# Substitutions in an antibody Fv modelled against a CBS domain-containing protein

The target was a CBS domain-containing protein from Actinomycetota, possibly a single domain of it. The modelled site spanned helices, strands and loops, mixing charged and nonpolar side chains.

Target sequence: MAKSVQEAMTSNPSSIEASQTVADAARMMRDEDVGMTPVVEGGRLVGAVTDRDIAIRVVAEGRDPKSTSVREIASTDLVTLDPQQDLDEAVRLMSQHQVRRLPVVEEDGRLVGVVAQADVAREGDDNETGEMVQDISQ

Starting Fv: VH: QVQLQQSGPRLVRPSQTLSLTCAISGDSITDDRAKWNWIRQSPSRGLEWLGYTSYRSFWRNDYAVSVKSRITVNPDTSRNQFTLQLNSVTPEDTALYYCARSERFIPFAYWGQGTLVTVSS VL: QSALTQPASVSGSPGQSITISCTGTSSNIGYTNIVSWYQQHPDKAPKVLLYYVDERPSGVSSRFSGSKSGNTASLTISGLQAEDQADYHCSSFIVNRRDVFGGGTKLTVL

Co-folded model of the target and the binder:
Amino acid sequence: MAKSVQEAMTSNPSSIEASQTVADAARMMRDEDVGMTPVVEGGRLVGAVTDRDIAIRVVAEGRDPKSTSVREIASTDLVTLDPQQDLDEAVRLMSQHQVRRLPVVEEDGRLVGVVAQADVAREGDDNETGEMVQDISQ
Amino acid sequence: QVQLQQSGPRLVRPSQTLSLTCAISGDSITDDRAKWNWIRQSPSRGLEWLGYTSYRSFWRNDYAVSVKSRITVNPDTSRNQFTLQLNSVTPEDTALYYCARSERFIPFAYWGQGTLVTVSS
Amino acid sequence: QSALTQPASVSGSPGQSITISCTGTSSNIGYTNIVSWYQQHPDKAPKVLLYYVDERPSGVSSRFSGSKSGNTASLTISGLQAEDQADYHCSSFIVNRRDVFGGGTKLTVL
Repeated sequence: MAKSVQEAMTSNPSSIEASQTVADAARMMRDEDVGMTPVVEGGRLVGAVTDRDIAIRVVAEGRDPKSTSVREIASTDLVTLDPQQDLDEAVRLMSQHQVRRLPVVEEDGRLVGVVAQADVAREGDDNETGEMVQDISQ
Repeated sequence: QVQLQQSGPRLVRPSQTLSLTCAISGDSITDDRAKWNWIRQSPSRGLEWLGYTSYRSFWRNDYAVSVKSRITVNPDTSRNQFTLQLNSVTPEDTALYYCARSERFIPFAYWGQGTLVTVSS
Repeated sequence: QSALTQPASVSGSPGQSITISCTGTSSNIGYTNIVSWYQQHPDKAPKVLLYYVDERPSGVSSRFSGSKSGNTASLTISGLQAEDQADYHCSSFIVNRRDVFGGGTKLTVL
């Protein structure tokens, strides 16, 4: 059964504008219980920021999270999906790049979803505790 | 501060492997802000990004589609340097080769001095 | 690669302002503000002049400014000086880690 990324993704994911503050990103991570937030410019994906980025590049460097923009610390080293891709391709990309989440973008770059490792496990009937824990190290 | 120093041969015969080295000072090759790139320049194609290596918990690579089957970019943490290997070269690979550091929203802020490589019999 | 189109050459006299265009598509220039400009003097490596459309690295003169509208980014050099004679390259970032360059523009200072 070839499920699409659109069928398995979380739609309308939380994101942060590149110009917003690190404090805003941290609050979003706390409120959404996530370790990574997609970074957008007018709804179009341009980067990602993680709680590790904040710890290392803001806290460890003594920078003020209320006056440091997300753009200053975000990564532009991204792997993405489109909504029409097979979910099997998402699994392969997560394993290849050792990531737990992949953003889903339209052709024009608009962020429309996120596929998480748990979404894949649910669709594939996979055991979450074995194979996926060993594949993730971001 | 960050400085990139290139080395390697300037003449390579067709079908051989082009191998260049970029030594890093003022930064660590394991700096997880950075991507360590190779870019080349020729009169016919201008500037052309070839690929990079980067370290974020583990090593990552990405390569331009045009060379993906022939290219490898390898880090060397003990010497704080990275290499370009381009296999099966042809005269179309004749170019001025640069290493460059990119970071976040600042793509190529630091460049090596360039190495002109001629592929010729 | 001709993803980004620049004029092959432009010229100006000392003291004038000139503008170099960089036209792409909705998949690059129209997509993101991750747009950069490089200056390259003969026999030298490129040097970043602007990034993120109009941000200047430390040490770059305020005579260099940038803008973007639709699918076109522009580099403006005001108060043109002899040392501005060089090649100028634009670049953009595309999602999935692919940088693209313009073909370059040779600026001649008359």

All structures and binding outcomes were computed, and none was measured. Binder residues are marked HC (heavy chain) or LC (light chain), and unmarked residues belong to the target. Numbering is sequential along each chain and follows no antibody scheme. Each round modified the best design so far, termed the working design.

## Round 1

HC Arg33Asp with LC Tyr31Arg was likely a large setback. HC Arg33 had formed a salt bridge with Glu61 while lying against Arg57. LC Tyr31 had contacted Arg44 and Gly109 and hydrogen-bonded to the Leu45 backbone. The variant could not be placed reliably on the target, so repulsion between the new aspartate and Glu61 remained conjecture. The starting design was retained.

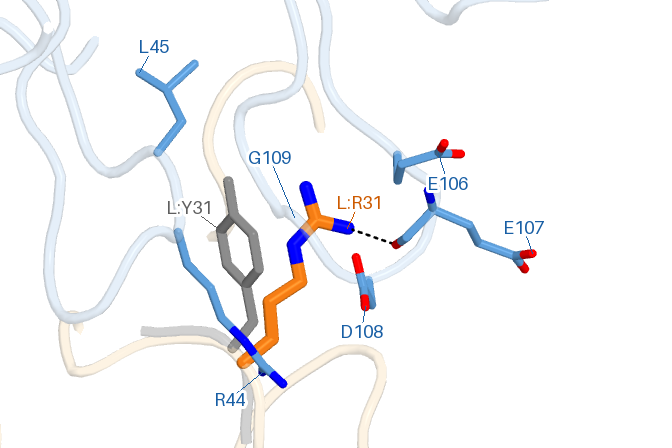
LC Tyr31Arg, with the old side chain in gray, the new one in orange and target residues, including Arg44 and Asp108, in blue. Here and below, any dashes link polar atoms that lie close in one sampled model; the discussion ignores those that don't recur across predictions.

## Round 2

For HC Arg56Asn with LC Asn33Asp, the model indicated impaired binding, and both were discarded. Shortening HC Arg56 removed a salt bridge with Asp53 and a hydrogen bond to Ser75. LC Asp33 kept its backbone hydrogen bond to Glu41 but brought a negative charge beside that carboxylate. Either change could have been responsible.

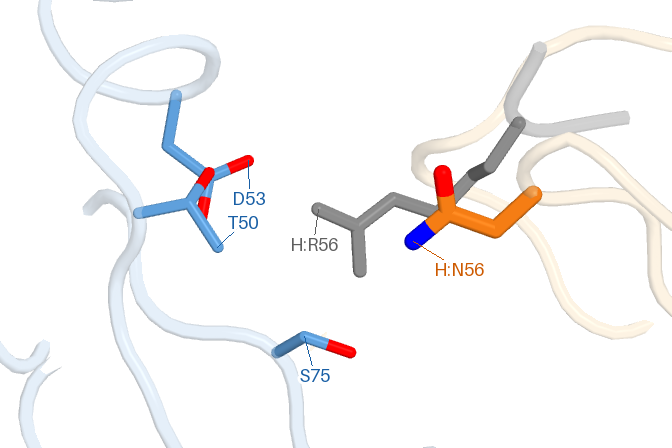
HC Arg56Asn near Thr50, Asp53 and Ser75.

## Round 3

Relative to the working design, HC Arg104Gly made the predicted interaction much stronger and was carried forward. The arginine had contacted Ile73 and Ala74 and hydrogen-bonded to the Glu72 and Ile73 backbones, but sat near the positively charged Arg57. Glycine kept only the backbone hydrogen bond to Thr76, while neighbouring HC Phe105 gained contact with Ala18. Relief of repulsion or crowding in CDR-H3 probably outweighed the lost contacts.

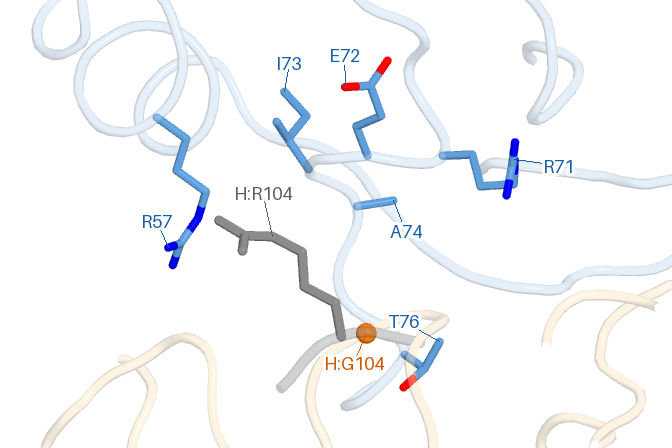
HC Arg104Gly with Arg57, Glu72, Ile73 and Thr76.

## Round 4

With HC Phe105Trp and LC Asn96Phe, predicted binding moved sharply downward, and neither was kept. HC Phe105 had nestled among Ala18, Val46, Arg71 and Thr76, whereas tryptophan retained only Arg71, suggesting that the larger ring fitted poorly. LC Phe96 exchanged a hydrogen bond to Thr80 for contact with Val105. The two effects were not separated.

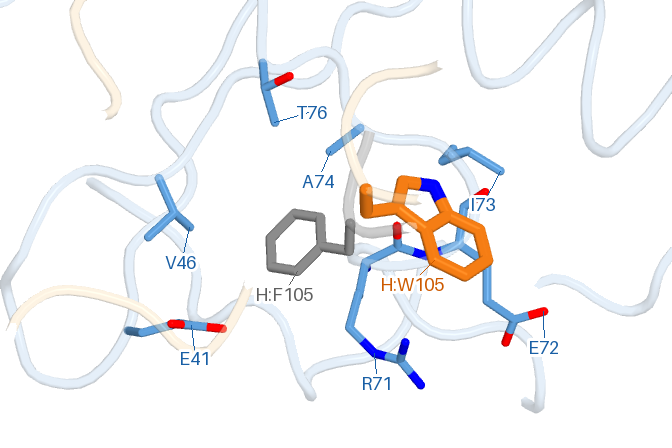
HC Phe105Trp beside Val46, Arg71 and Thr76.

## Round 5

Comparing HC Asp32His plus HC Phe105Gln with the working design gave a large predicted advantage to the latter, which was retained. The substitutions removed the carboxylate paired with Arg57 and the aromatic ring lying against Ala18 and Val46. Either loss was a plausible cause, but the variant yielded no dependable binding geometry to inspect.

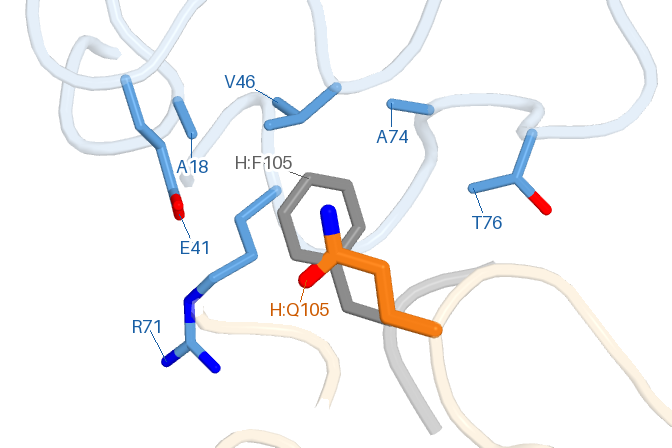
HC Phe105Gln with Ala18, Val46 and Arg71.

## Round 6

Within the binder, LC Ile34Arg and LC Val95Leu together decreased predicted affinity and were dropped. LC Ile34 had only grazed Val46, and the arginine rested on Thr76. LC Val95 had contacted Val46 and Leu78, whereas leucine merely brushed Gly109. HC Lys35 and HC Gly104 both lost hydrogen bonds to Thr76, so the larger side chains may have disturbed the surrounding fit.

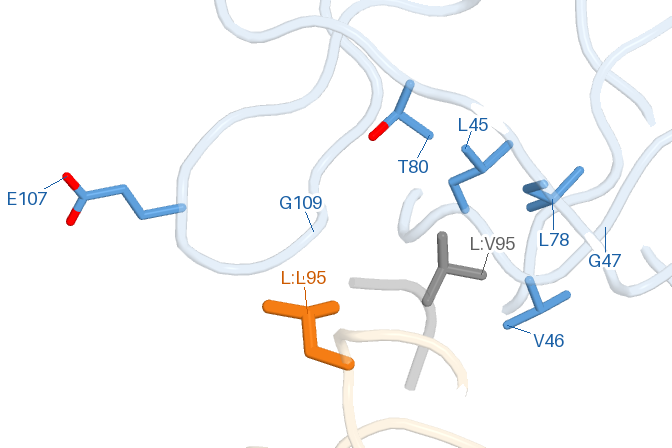
LC Val95Leu near Val46, Leu78 and Gly109.

## Round 7

HC Phe105Tyr was likely a setback, and phenylalanine was retained. Tyrosine still contacted Ala18, Arg71 and Thr76 and added Ala74, but lost Val46. Because the only chemical difference was a hydroxyl group, this partly nonpolar patch appeared to accommodate extra length or polarity poorly.

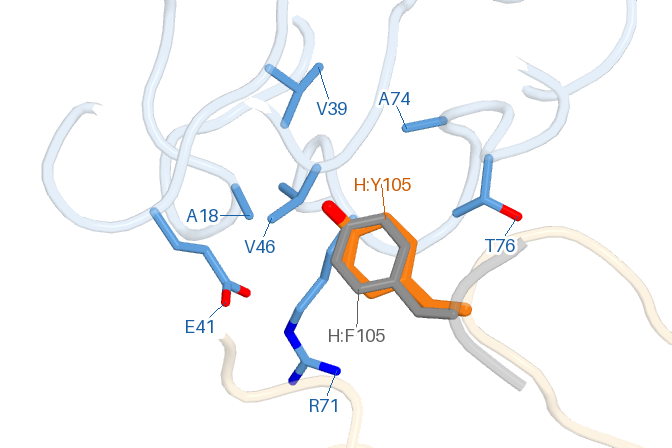
HC Phe105Tyr among Ala18, Val46, Arg71 and Ala74.

## Round 8

Model output for HC Ser54Asn with HC Gly104Thr showed severely impaired binding, and the pair was rejected. HC Asn54 hydrogen-bonded to Asp77, as serine had. HC Thr104 contacted Ala74 and Ser75 and bonded to the Ala74 backbone, but gave up glycine's backbone bond to Thr76. The branched side chain may have shifted the loop, although its effect was not isolated.

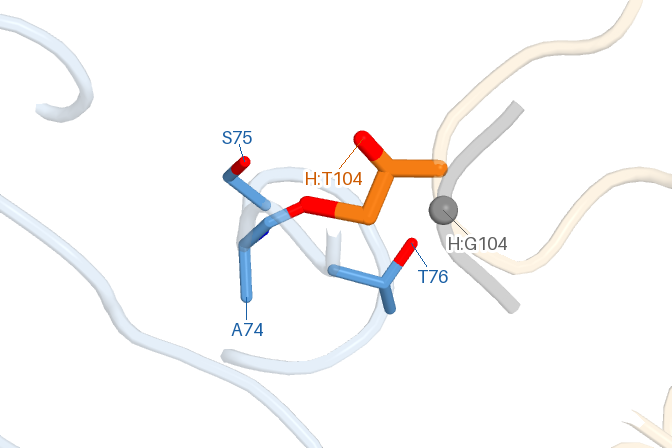
HC Gly104Thr beside Ala74, Ser75 and Thr76.

## Round 9

Relative to the working design, HC Ser54Ile with HC Ile106Phe strengthened the modelled interaction, and both were adopted. HC Ile54 lay against Asp77 instead of hydrogen-bonding to it, and HC Arg56 switched its salt bridge from Asp53 to Asp77. HC Phe106 reached Glu72, whereas isoleucine had made no consistent contact. Added packing and rearranged charge pairing may both have helped.

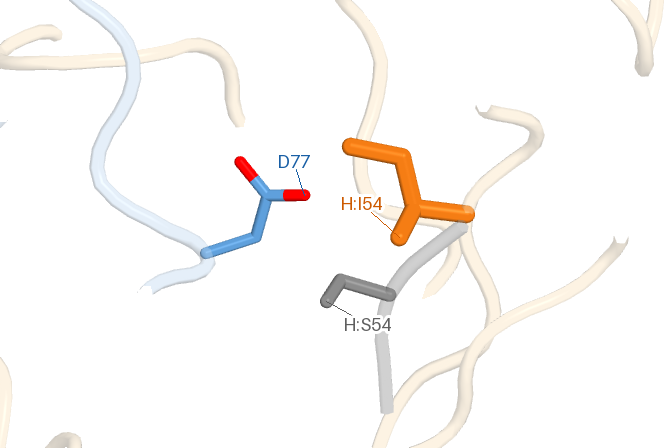
HC Ser54Ile next to Asp77.

## Round 10

With HC Tyr52Arg and HC Phe58Leu, predicted binding moved in neither direction, leaving the working design in place. HC Arg52 lost tyrosine's contact with Asp77 and formed no stable salt bridge despite its complementary charge. The smaller HC Leu58 kept Gln98 but lost His97. Gains elsewhere, including a hydrogen bond from LC Thr32 to Glu41, possibly compensated.

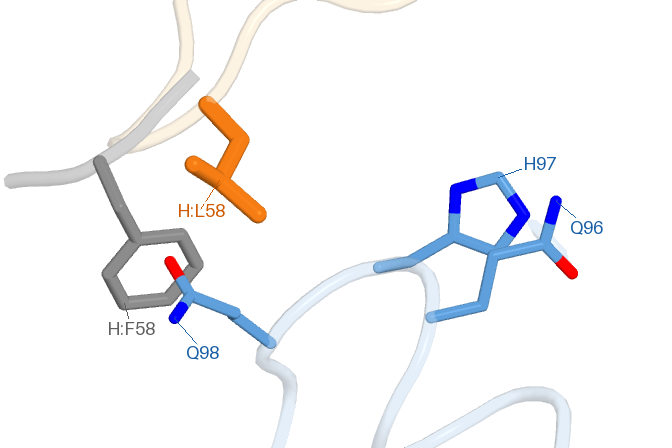
HC Phe58Leu near Gln96, His97 and Gln98.

## Round 11

Set against the working design, HC Phe58Ile with LC Tyr31Arg held the predicted advantage and was carried forward. HC Ile58 preserved contact with His97 and Gln98. LC Arg31 still touched Arg44 and Asp108, but hydrogen-bonded to the backbones of Glu107 and Asp108 instead of Leu45. Arginine plausibly suited this acidic loop, although neither substitution could be credited alone.

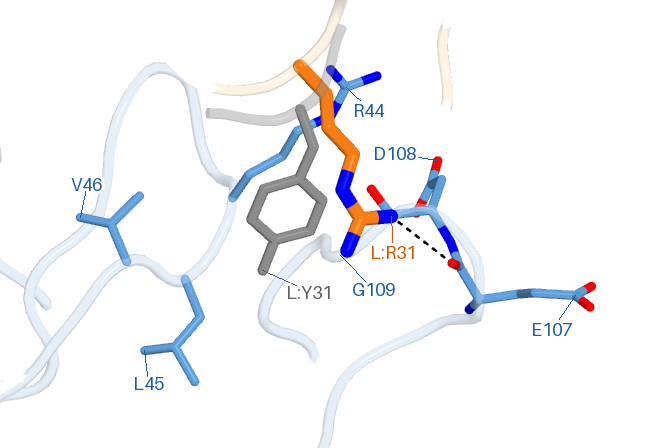
LC Tyr31Arg with Arg44, Leu45, Glu107 and Asp108.

## Round 12

The LC Asn96Gln substitution did not appreciably alter predicted affinity and was not kept. Asparagine had made only glancing contact with Thr80, while the longer glutamine reached Val105 and hydrogen-bonded to the Glu106 backbone. LC Arg97 lost its bond to the Glu107 backbone, perhaps cancelling the gain.

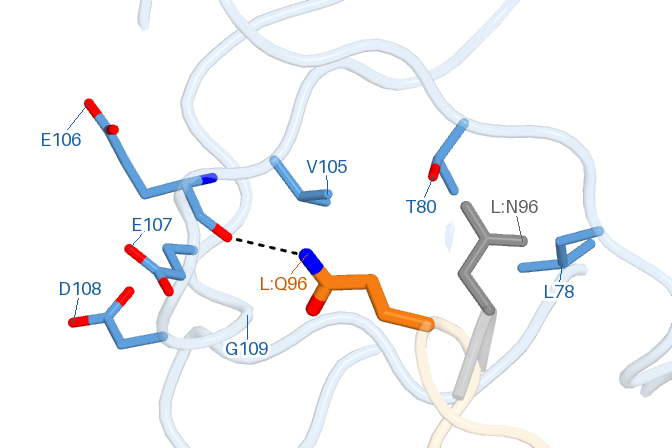
LC Asn96Gln near Thr80, Val105 and Glu106.

## Round 13

LC Arg31Tyr with LC Ile94Thr was likely an improvement, and both entered the working design. The restored tyrosine traded the Glu107 and Asp108 hydrogen bonds for one to the Leu45 backbone and one from its own backbone to Arg44. LC Thr32 and LC Asn33 regained bonds to Glu41. Neither residue at LC position 94 consistently touched the target, so any contribution there was presumably indirect. The contacts did not establish whether tyrosine itself outperformed arginine.

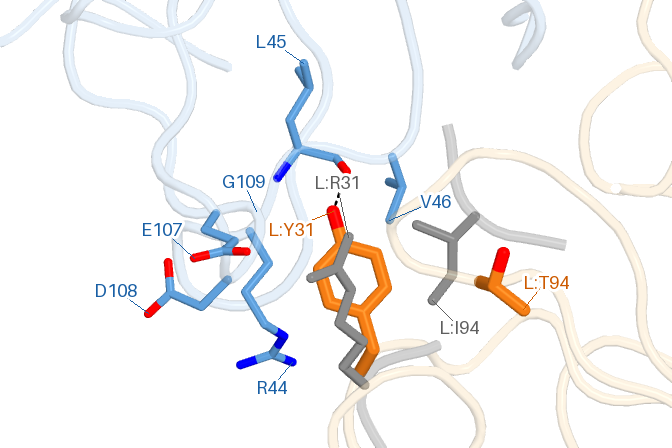
LC Arg31Tyr and LC Ile94Thr with Arg44, Leu45 and Gly109.

## Round 14

For LC Phe93Gln, the model indicated essentially unaltered binding, and the working design stood. Both side chains rested against Thr76, suggesting that this contact did not require an aromatic ring.

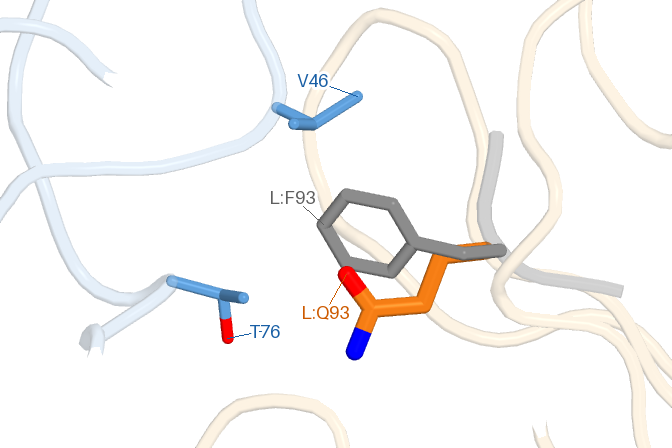
LC Phe93Gln beside Val46 and Thr76.

## Round 15

Relative to the working design, HC Arg33Met with HC Phe106Ala made the predicted interaction neither stronger nor weaker and was not adopted. Methionine stayed against Arg57, shedding both the repulsion from it and the salt bridge with Glu61. Alanine no longer reached Glu72. These effects may have balanced, or each may have been small.

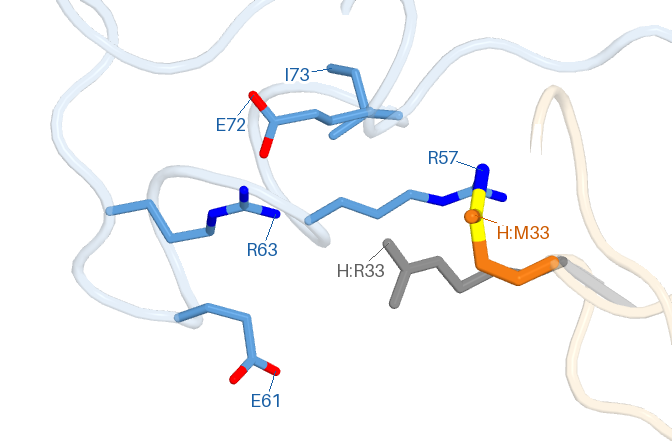
HC Arg33Met near Arg57 and Glu61.

## Round 16

With HC Ile58Phe and LC Arg97Phe, predicted binding stayed about level, and neither was kept. HC Phe58 added Gln98 to the existing His97 contact. LC Phe97 gave up hydrogen bonds to Thr80 and the Leu78 backbone and settled against Leu45, Val46 and Leu78. Nonpolar packing may have replaced polar bonding at little net cost.

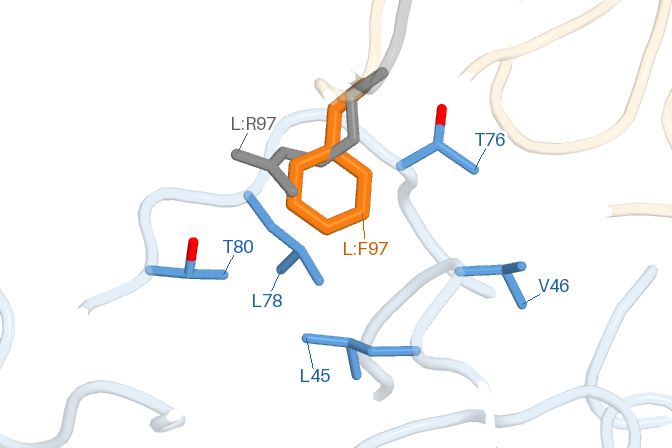
LC Arg97Phe among Leu45, Val46, Leu78 and Thr80.

## Final design and target preferences

The best design came from round 13 and was predicted to bind far better than the start. It carried HC Ser54Ile, HC Phe58Ile, HC Arg104Gly, HC Ile106Phe and LC Ile94Thr.

Final Fv: VH: QVQLQQSGPRLVRPSQTLSLTCAISGDSITDDRAKWNWIRQSPSRGLEWLGYTIYRSIWRNDYAVSVKSRITVNPDTSRNQFTLQLNSVTPEDTALYYCARSEGFFPFAYWGQGTLVTVSS VL: QSALTQPASVSGSPGQSITISCTGTSSNIGYTNIVSWYQQHPDKAPKVLLYYVDERPSGVSSRFSGSKSGNTASLTISGLQAEDQADYHCSSFTVNRRDVFGGGTKLTVL

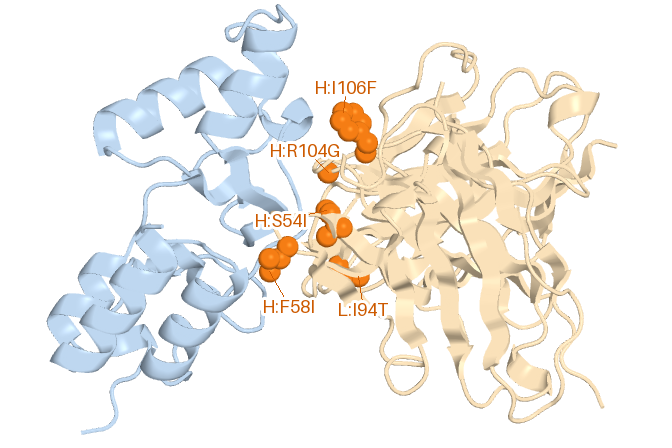
The final complex, with the target in pale blue, the binder in pale orange and side chains differing from the start as orange spheres.

The clearest predicted preferences lay in CDR-H3. Glycine was favored at HC 104, where the backbone bonded to Thr76, and phenylalanine at HC 105, against Ala18, Val46, Arg71, Ala74 and Thr76.

Around this core, the favored design paired opposite charges: HC Asp32 with target Arg52 and Arg57, HC Arg56 and HC Arg60 with Asp77, and LC Glu55 with Arg71. Neutral LC Thr32, LC Asn33 and LC Tyr52 hydrogen-bonded to Glu41. Nonpolar residues at HC 54 and HC 106 were favored as a pair, whereas HC 58 and LC 31, 93 and 97 tolerated alternatives, mostly in combination with other substitutions.

The predictions argued against arginine at HC 104 and tyrosine at HC 105. On the less direct evidence of paired substitutions, they also disfavored threonine at HC 104, tryptophan or glutamine at HC 105, added bulk at LC 34 and LC 95, and acidic side chains facing Glu41 or Glu61.